Engineer: The target is a restriction endonuclease from Morganellaceae: MKLNPNKNISSEAVTLTKAINMLLSESYEHKLKFLADKKISCEDWLKSELLFLMTEMKLSIWDRPRISKKPCRFADIGFTAADESLCDNYNFIEIKIWQYGTQNKHAKSTALDIKKLRDCDYKREHFLLIFTMLESAKSHEDIAAKWQEYRKKIENILEDEKYTGEIIIDNPLCFGGPFGVMLFSIKP

The starting minibinder is: MRKRIVVIVYNEDGEKLEEEEVEESEIDAILLASASSSDKVKTFQKYVYDPKKDELYRVVIIVYDEDD

Predicted structure:
């Protein structure tokens, strides 16, 4: 058996992954299915719920932190587990919603977010969180094909940007339906 | 068209807790169909959080396509 699965993720990635898994738990299933079924814009809601869950997990959180001075740029979420006042203890998250049919527009925006996080003033691991909604799925094979299409576009962006981070979450099925999640580590 | 499927579970410290071969019926059909690897071996990874124990598990699913 050829397998190299032993790459440990950082403690910050572990804690963030725990919060994301809580967001994808059965407690949220009905609401997430509702948002996907009605095609309601949900980026602000997802951000707010994730911030709450991160606070429940004892993280210090920061809404829309400034991450660069020149030019002035912001991330969606900042957080730290450290109570030290010194240096570069902050980690940032960019959130994207990808809908089927507009992938090329989202691909360009995602490439800019990767560059923004990599080039920001804080030289730590940062994160890109992508939620996808797969409209009009007819079968398991159709969902899988659409997921592979999304994944391929993201892989092409990562290759073009000479990305060296890691994919932490690659979950094409949330609640057996049209909702998927990807989490990427963006390392300096 | 036979697939051999192995599931490996690791704890937060990277220690292997279990490894077992499973039937295709035990794996989500969409996951099986969504393999992204160009090889005859497809690997998936997900994290499963147990909030009661505050434990995060890394679950690795390896799908071998043994049909030639």
């Amino acid at each position: 058996m050829k397998l190299n699965p032993n790459k440990n993720i950082s403690s910050e990635a572990v804690t963030l992954t725990k919060a994301i898994n809580m967001l994808l738990s059965e407690s949220y299933e009905h609401k997430l299915k509702f948002l996907a079924d009605k095609k309601i814009s949900c980026e602000d809601w997802l951000k707010s719920e994730l911030l709450f869950l991160m606070t429940e997990m004892k993280l210090s959180i920061w809404d829309r932190p400034r991450i660069s001075k020149k030019p002035c740029r912001f991330a969606d979420i900042g957080f730290t587990a450290a109570d030290e006042s010194l240096c570069d203890n902050y980690n940032f998250i960019e959130i994207k919603i990808w809908q089927y049919g507009t992938q090329n527009k989202h691909a360009k925006s995602t490439a800019l977010d990767i560059k923004k996080l990599r080039d920001c003033d804080y030289k730590r691991e940062h994160f890109l969180l992508i939620f996808t909604m797969l409209e009009s799925a007819k079968s398991h094979e159709d969902i899988a094909a659409k997921w592979q299409e999304y994944r391929k576009k993201i892989e092409n962006i990562l290759e073009d940007e000479k990305y060296t981070g890691e994919i932490i979450i690659d979950n094409p099925l949330c609640f057996g339906g049209p909702f998927g999640v990807m989490l990427f580590s963006i390392k300096p | 068209m036979r697939k051999r499927i192995v599931v490996i579970v690791y704890n937060e410290d990277g220690e292997k807790l279990e490894e077992e071969e499973v039937e295709e019926s035990e794996i989500d059909a969409i996951l099986l169909a969504s393999a992204s690897s160009s090889d005859k071996v497809k690997t998936f990874q997900k994290y499963v959080y147990d909030p009661k124990k505050d434990e995060l598990y890394r679950v690795v699913i390896i799908v071998y396509d043994e049909d030639d």

Analyst: All structures and outcomes here are computed rather than measured, so real binding may differ.

Engineer: How does the binder fare with asparagine in place of Asp13, aspartate in place of Ser38 and methionine in place of Lys46?

Analyst: This candidate is predicted to be neutral, so the starting design remains the running best. Neither loop position, 13 or 38, holds a steady contact before or after. Met46, on the binder's third strand, newly reaches target Asn171, and binder Glu12 picks up target Val14, without a clear overall gain.

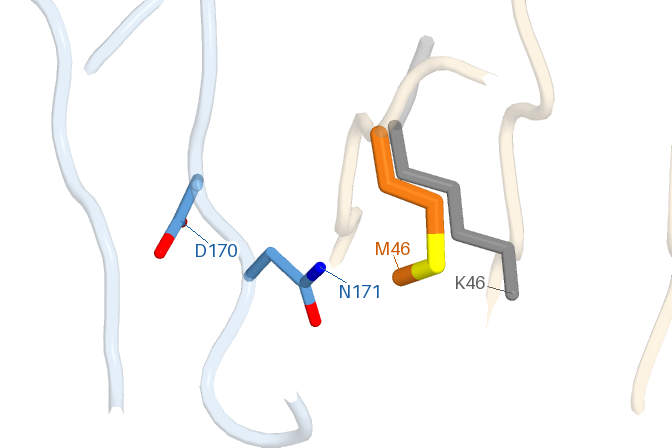
Methionine in place of Lys46, with the old side chain gray, the new one orange and target Asp170 and Asn171 blue. These views use one predicted model apiece and draw its polar contacts as dashes; the text goes by what most predictions agree on, which may be fewer bonds.

Engineer: What about serine in place of Tyr47, alanine in place of Leu56 and valine in place of Arg58?

Analyst: The calculation disfavors them. In the running best, these strand residues cover a broad patch: Tyr47 lies against target Ile9, Thr17 and Ile168, Leu56 against target Val14, Thr17 and Lys18, and Arg58 hydrogen-bonds to the backbone of target Pro5. Smaller side chains probably leave that patch exposed, though the candidate has no reliable bound structure to confirm it.

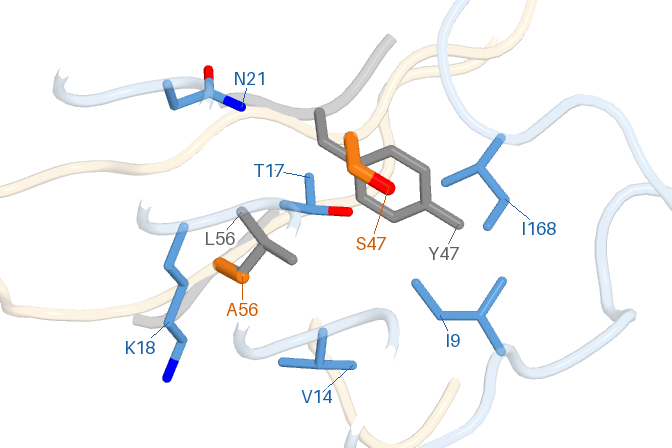
Serine in place of Tyr47 and alanine in place of Leu56, overlaid on the earlier pose near target Ile9, Val14 and Thr17.

Engineer: And lysine in place of Val6, isoleucine in place of Ala29 and phenylalanine in place of Leu56?

Analyst: That set is predicted to be deleterious, and its placement is uncertain. Binder Val6 has no steady target contact, while Ala29, in the helix, rests on target His140. Larger residues at 29 and 56 might crowd the interface, or the lysine might disturb the binder's fold.

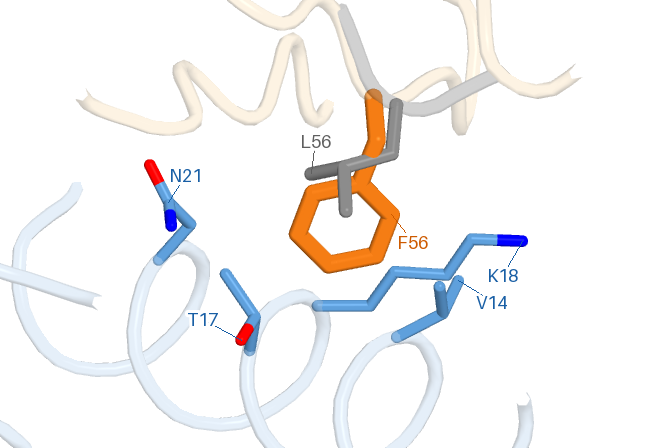
Phenylalanine in place of Leu56, overlaid on the earlier pose near target Val14, Thr17 and Lys18.

Engineer: Suppose the binder has glutamate in place of Ile30, arginine in place of Ser34 and isoleucine in place of Leu56?

Analyst: This is disfavored too. Binder Ile30 normally nestles among target His140, Ile143 and Leu173, a largely nonpolar site where burying a charge could be costly. Ser34, which shares a backbone hydrogen bond with target Gln148, also grows, and position 56 changes its branching. Without a dependable pose, the cause stays open.

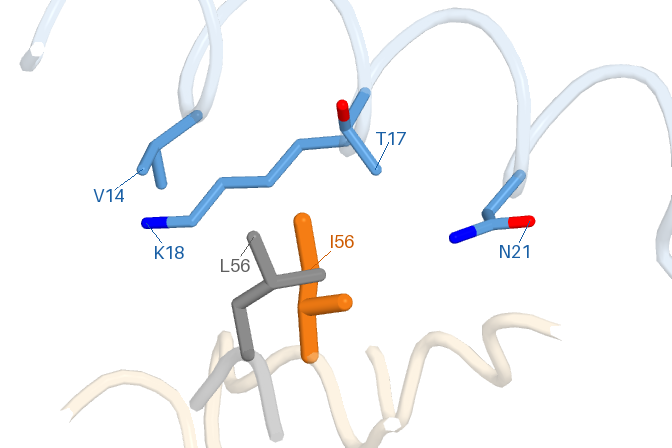
Isoleucine in place of Leu56, beside target Val14, Thr17 and Lys18.

Engineer: What happens with valine in place of Ile30, serine in place of Asp54 and isoleucine in place of Val60?

Analyst: The predicted effect is deleterious, and the new contacts are unresolved. Serine cannot keep Asp54's salt bridge to target Lys18, and valine may underfill the site at 30. Isoleucine also adds bulk where Val60 meets target Leu3 and Pro5.

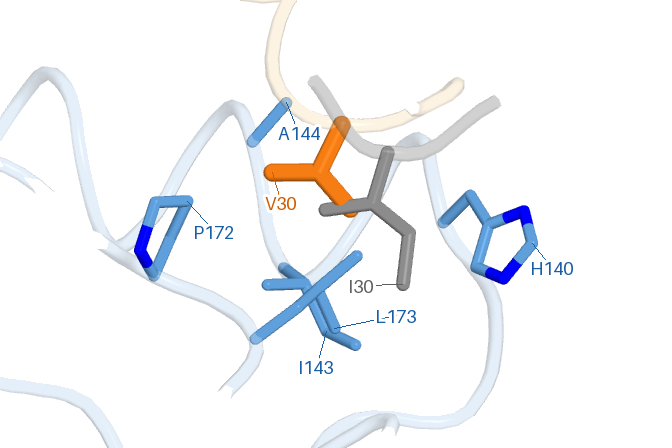
Valine in place of Ile30, beside target His140, Ile143 and Leu173.

Engineer: How about leucine in place of Glu19, phenylalanine in place of Ile30 and lysine in place of Val60?

Analyst: The calculation disfavors this candidate and cannot place it reliably. Binder Glu19 has no steady contact to lose. The aromatic ring may be too large for Ile30's site, and lysine would bring charge toward the target's nonpolar Leu3 and Pro5.

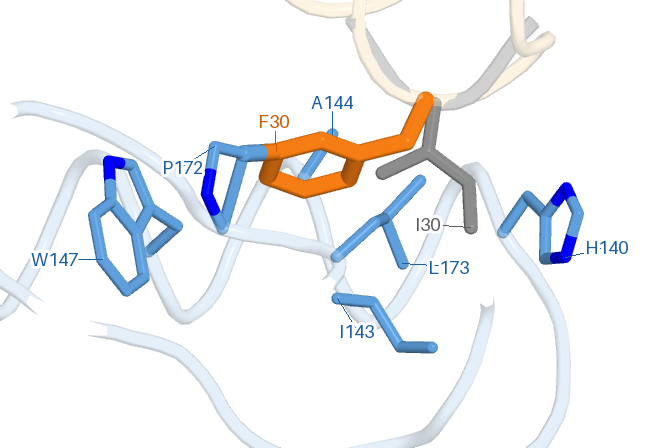
Phenylalanine in place of Ile30, beside target His140, Ile143, Trp147 and Leu173.

Engineer: What of aspartate in place of Glu12, alanine in place of Val48 and phenylalanine in place of Tyr49?

Analyst: Together they are predicted to be deleterious. In the running best, Glu12 forms a salt bridge with target Lys18, Val48 grazes target Asn21, and Tyr49 covers target Lys18, Asn21, Met22 and Met57. A shorter acid, a poorer strand former or the missing hydroxyl could each matter, but the pose is too uncertain to say.

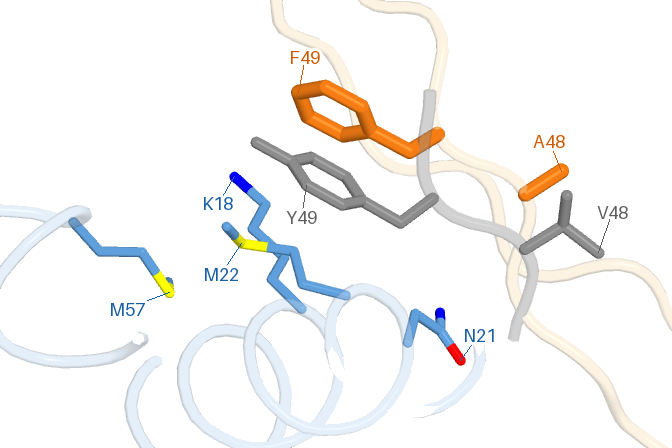
Phenylalanine in place of Tyr49 and alanine in place of Val48, near target Lys18, Asn21 and Met22.

Engineer: And aspartate in place of Glu19, alanine in place of Asp28 and isoleucine in place of Leu31?

Analyst: These mutations are disfavored, with no trustworthy pose. Binder Asp28 and Leu31 lean on target Leu173 and Pro172, respectively. Alanine offers less surface, and isoleucine, branched close to the backbone, may suit the helix less well than leucine.

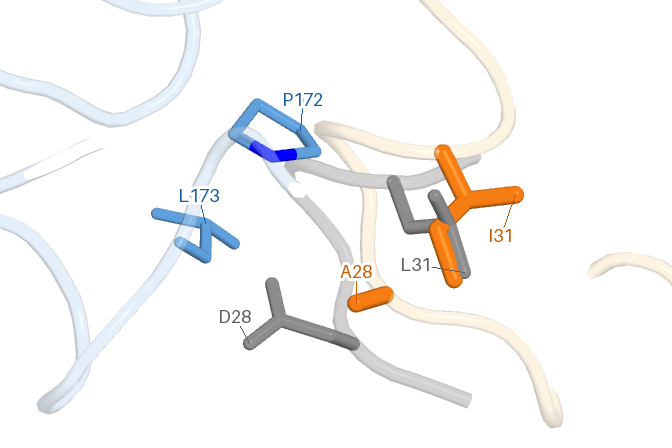
Alanine in place of Asp28 and isoleucine in place of Leu31, beside target Pro172 and Leu173.

Engineer: What comes of valine in place of Tyr10, isoleucine in place of Ser34 and glutamate in place of Ser36?

Analyst: A deleterious effect is predicted. Valine may fall short of target Pro5, which Tyr10 touches, and isoleucine may crowd the backbone hydrogen bond to target Gln148. Binder Ser36 has no steady partner beforehand, and the candidate's own contacts cannot be established.

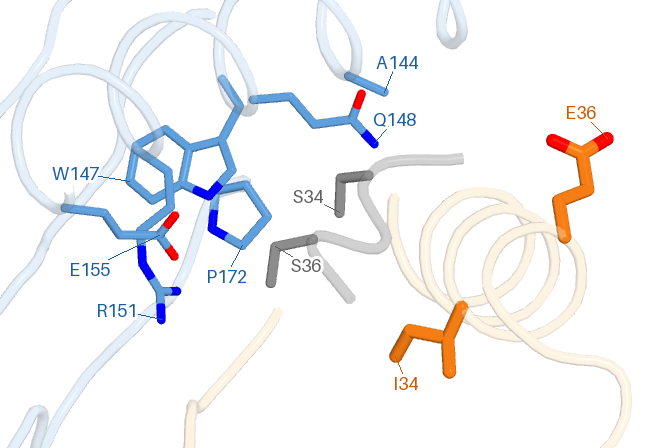
Isoleucine in place of Ser34 and glutamate in place of Ser36, overlaid on the earlier pose near target Trp147, Gln148 and Arg151.

Engineer: How does it do with glycine in place of Glu12, phenylalanine in place of Leu56 and tyrosine in place of Arg58?

Analyst: It is disfavored by the calculation. Glycine removes an acid that pairs with target Lys18, while rigid rings may fit poorly where Leu56 meets the target helix and Arg58 reaches target Pro5. That is inference, since no convincing pose emerges.

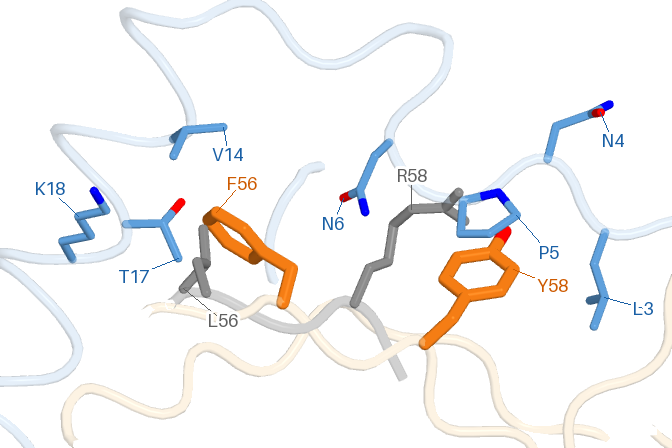
Phenylalanine in place of Leu56 and tyrosine in place of Arg58, near target Pro5, Val14 and Lys18.

Engineer: What about tryptophan in place of Glu12, isoleucine in place of Ser34 and histidine in place of Val48?

Analyst: This combination is predicted to be deleterious, and its position on the target is unclear. It again gives up a salt bridge to target Lys18 and adds bulk near target Gln148, but neither effect is separable from the histidine's.

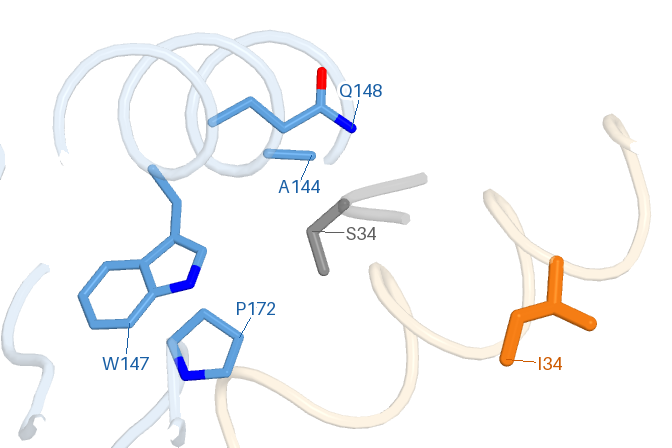
Isoleucine in place of Ser34, overlaid on the earlier pose near target Ala144, Trp147 and Gln148.

Engineer: And arginine in place of Tyr47, glutamate in place of Asp54 and histidine in place of Arg58?

Analyst: The calculation disfavors them, leaving the starting design as the running best. Arginine would put charge against target Ile9 and Ile168, glutamate could shift the salt bridge to target Lys18, and histidine may not reach target Pro5. No reliable pose distinguishes these possibilities.

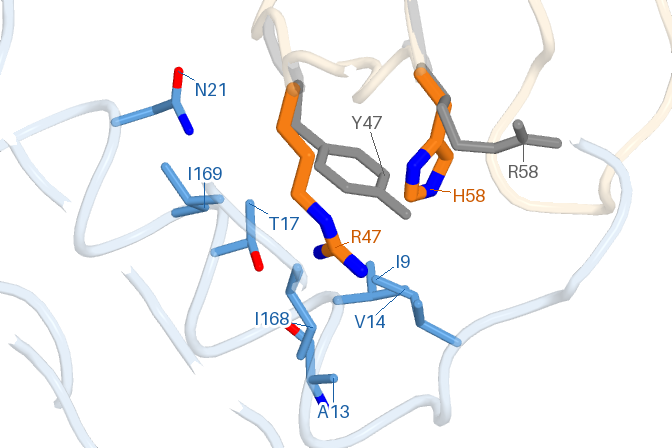
Arginine in place of Tyr47 and histidine in place of Arg58, overlaid on the earlier pose near target Ile9, Thr17 and Ile168.

Engineer: What happens with proline in place of Ala29, isoleucine in place of Gln45 and methionine in place of Lys46?

Analyst: This candidate is predicted to be strongly beneficial and becomes the running best, with all three mutations carried forward. Binder Gln45 only skims target Ile167, Ile168 and Asp170. Ile45 instead settles against target Pro5, Ile167, Ile169 and Asp170, and its backbone hydrogen-bonds to that of Asp170. Being nonpolar and suited to strands, isoleucine plausibly helps the binder pair with this target strand.

Met46 meets target Asn171 and Leu173, where lysine had no steady contact, and Pro29 keeps the contact with target His140. Elsewhere, binder Glu12, Ser36 and Thr43 gain contacts with target Val14, Gln148 and Pro5, respectively, while binder Tyr10, Tyr49 and Pro51 lose theirs with target Pro5, Met57 and Met22. Met46 also appears in the neutral first candidate, so it probably does not suffice alone, but no single mutation can take the credit.

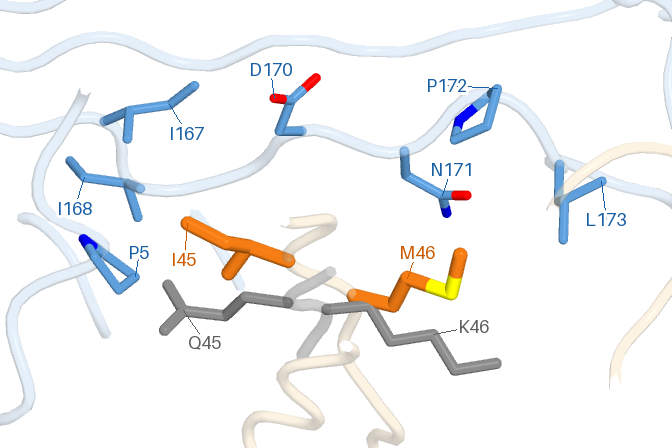
Isoleucine in place of Gln45 and methionine in place of Lys46, near target Ile167, Asp170, Asn171 and Leu173.

Engineer: On that design, what about isoleucine in place of Val6, glutamate in place of Ala33 and aspartate in place of Ser38?

Analyst: The calculation favors them, and all three join the running best. Glu33 keeps alanine's backbone hydrogen bond to target Gln148 and adds contact with target Glu141 and Ala144. Any benefit there may come from its longer reach, since no salt bridge appears. Binder positions 6 and 38 still lack steady contacts, though they could contribute indirectly.

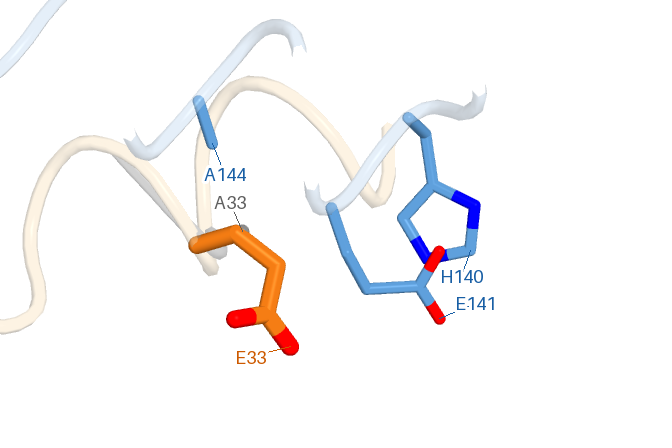
Glutamate in place of Ala33, beside target His140, Glu141 and Ala144.

Engineer: And glycine in place of Asp13, alanine in place of Ser36 and threonine in place of Lys42?

Analyst: They are predicted to be neutral and are not kept. Position 13 brushes target Asn8 either way. Ala36 loses serine's backbone hydrogen bond to target Gln148, and position 42 trades a glancing contact with target Glu155 for one with Arg151. Binder Tyr10 gains target Asn6, which may offset the lost bond.

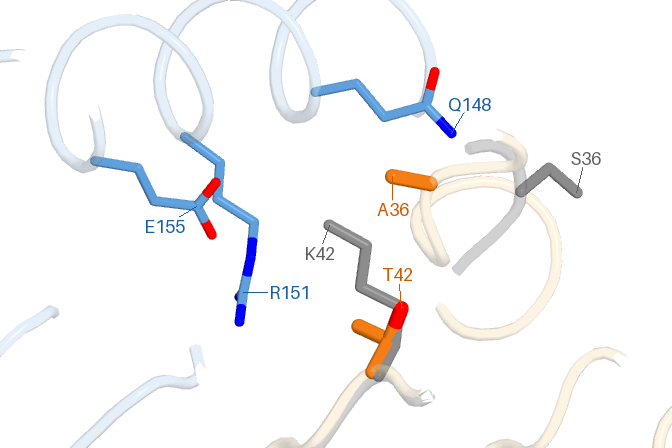
Alanine in place of Ser36 and threonine in place of Lys42, near target Gln148, Arg151 and Glu155.

Engineer: Which design is best overall?

Analyst: The one carrying Ile6, Pro29, Glu33, Asp38, Ile45 and Met46, which the calculation strongly favors over the start: MRKRIIVIVYNEDGEKLEEEEVEESEIDPILLESASSDDKVKTFIMYVYDPKKDELYRVVIIVYDEDD

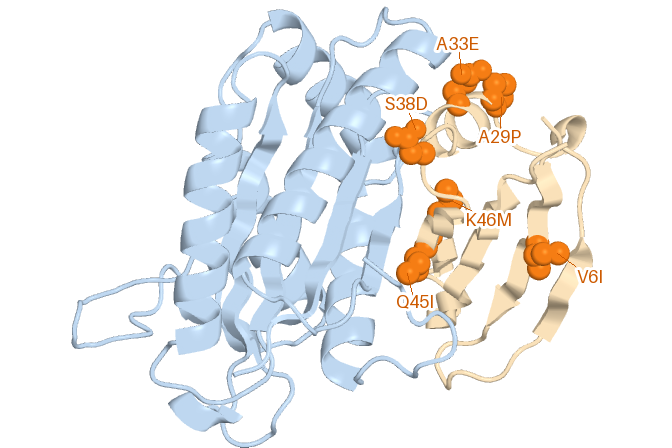
The final complex, with the target pale blue, the binder pale orange and side chains that differ from the start as orange spheres.

Engineer: What does this target want from a binder?

Analyst: The predictions favor a binder strand paired with the target backbone at Asp170, carrying nonpolar Ile45 and Met46 and aromatic Tyr47. Beside it, they favor Tyr49 and Leu56 against the target helix spanning Val14 to Met22, acids at binder positions 12 and 54 for target Lys18, and Arg58 bonding to the target backbone, now at Lys7.

In the binder helix, they favor aliphatic Ile30 and Leu31 around target Leu173, compact Pro29 at target His140, and Glu33 and a small Ser34 making backbone hydrogen bonds to target Gln148.

Candidates that put charge on the nonpolar patches, remove the acids or reshape binder positions 30, 34 or 56 are disfavored. Because every mutation comes with others, these preferences remain inferences from combinations.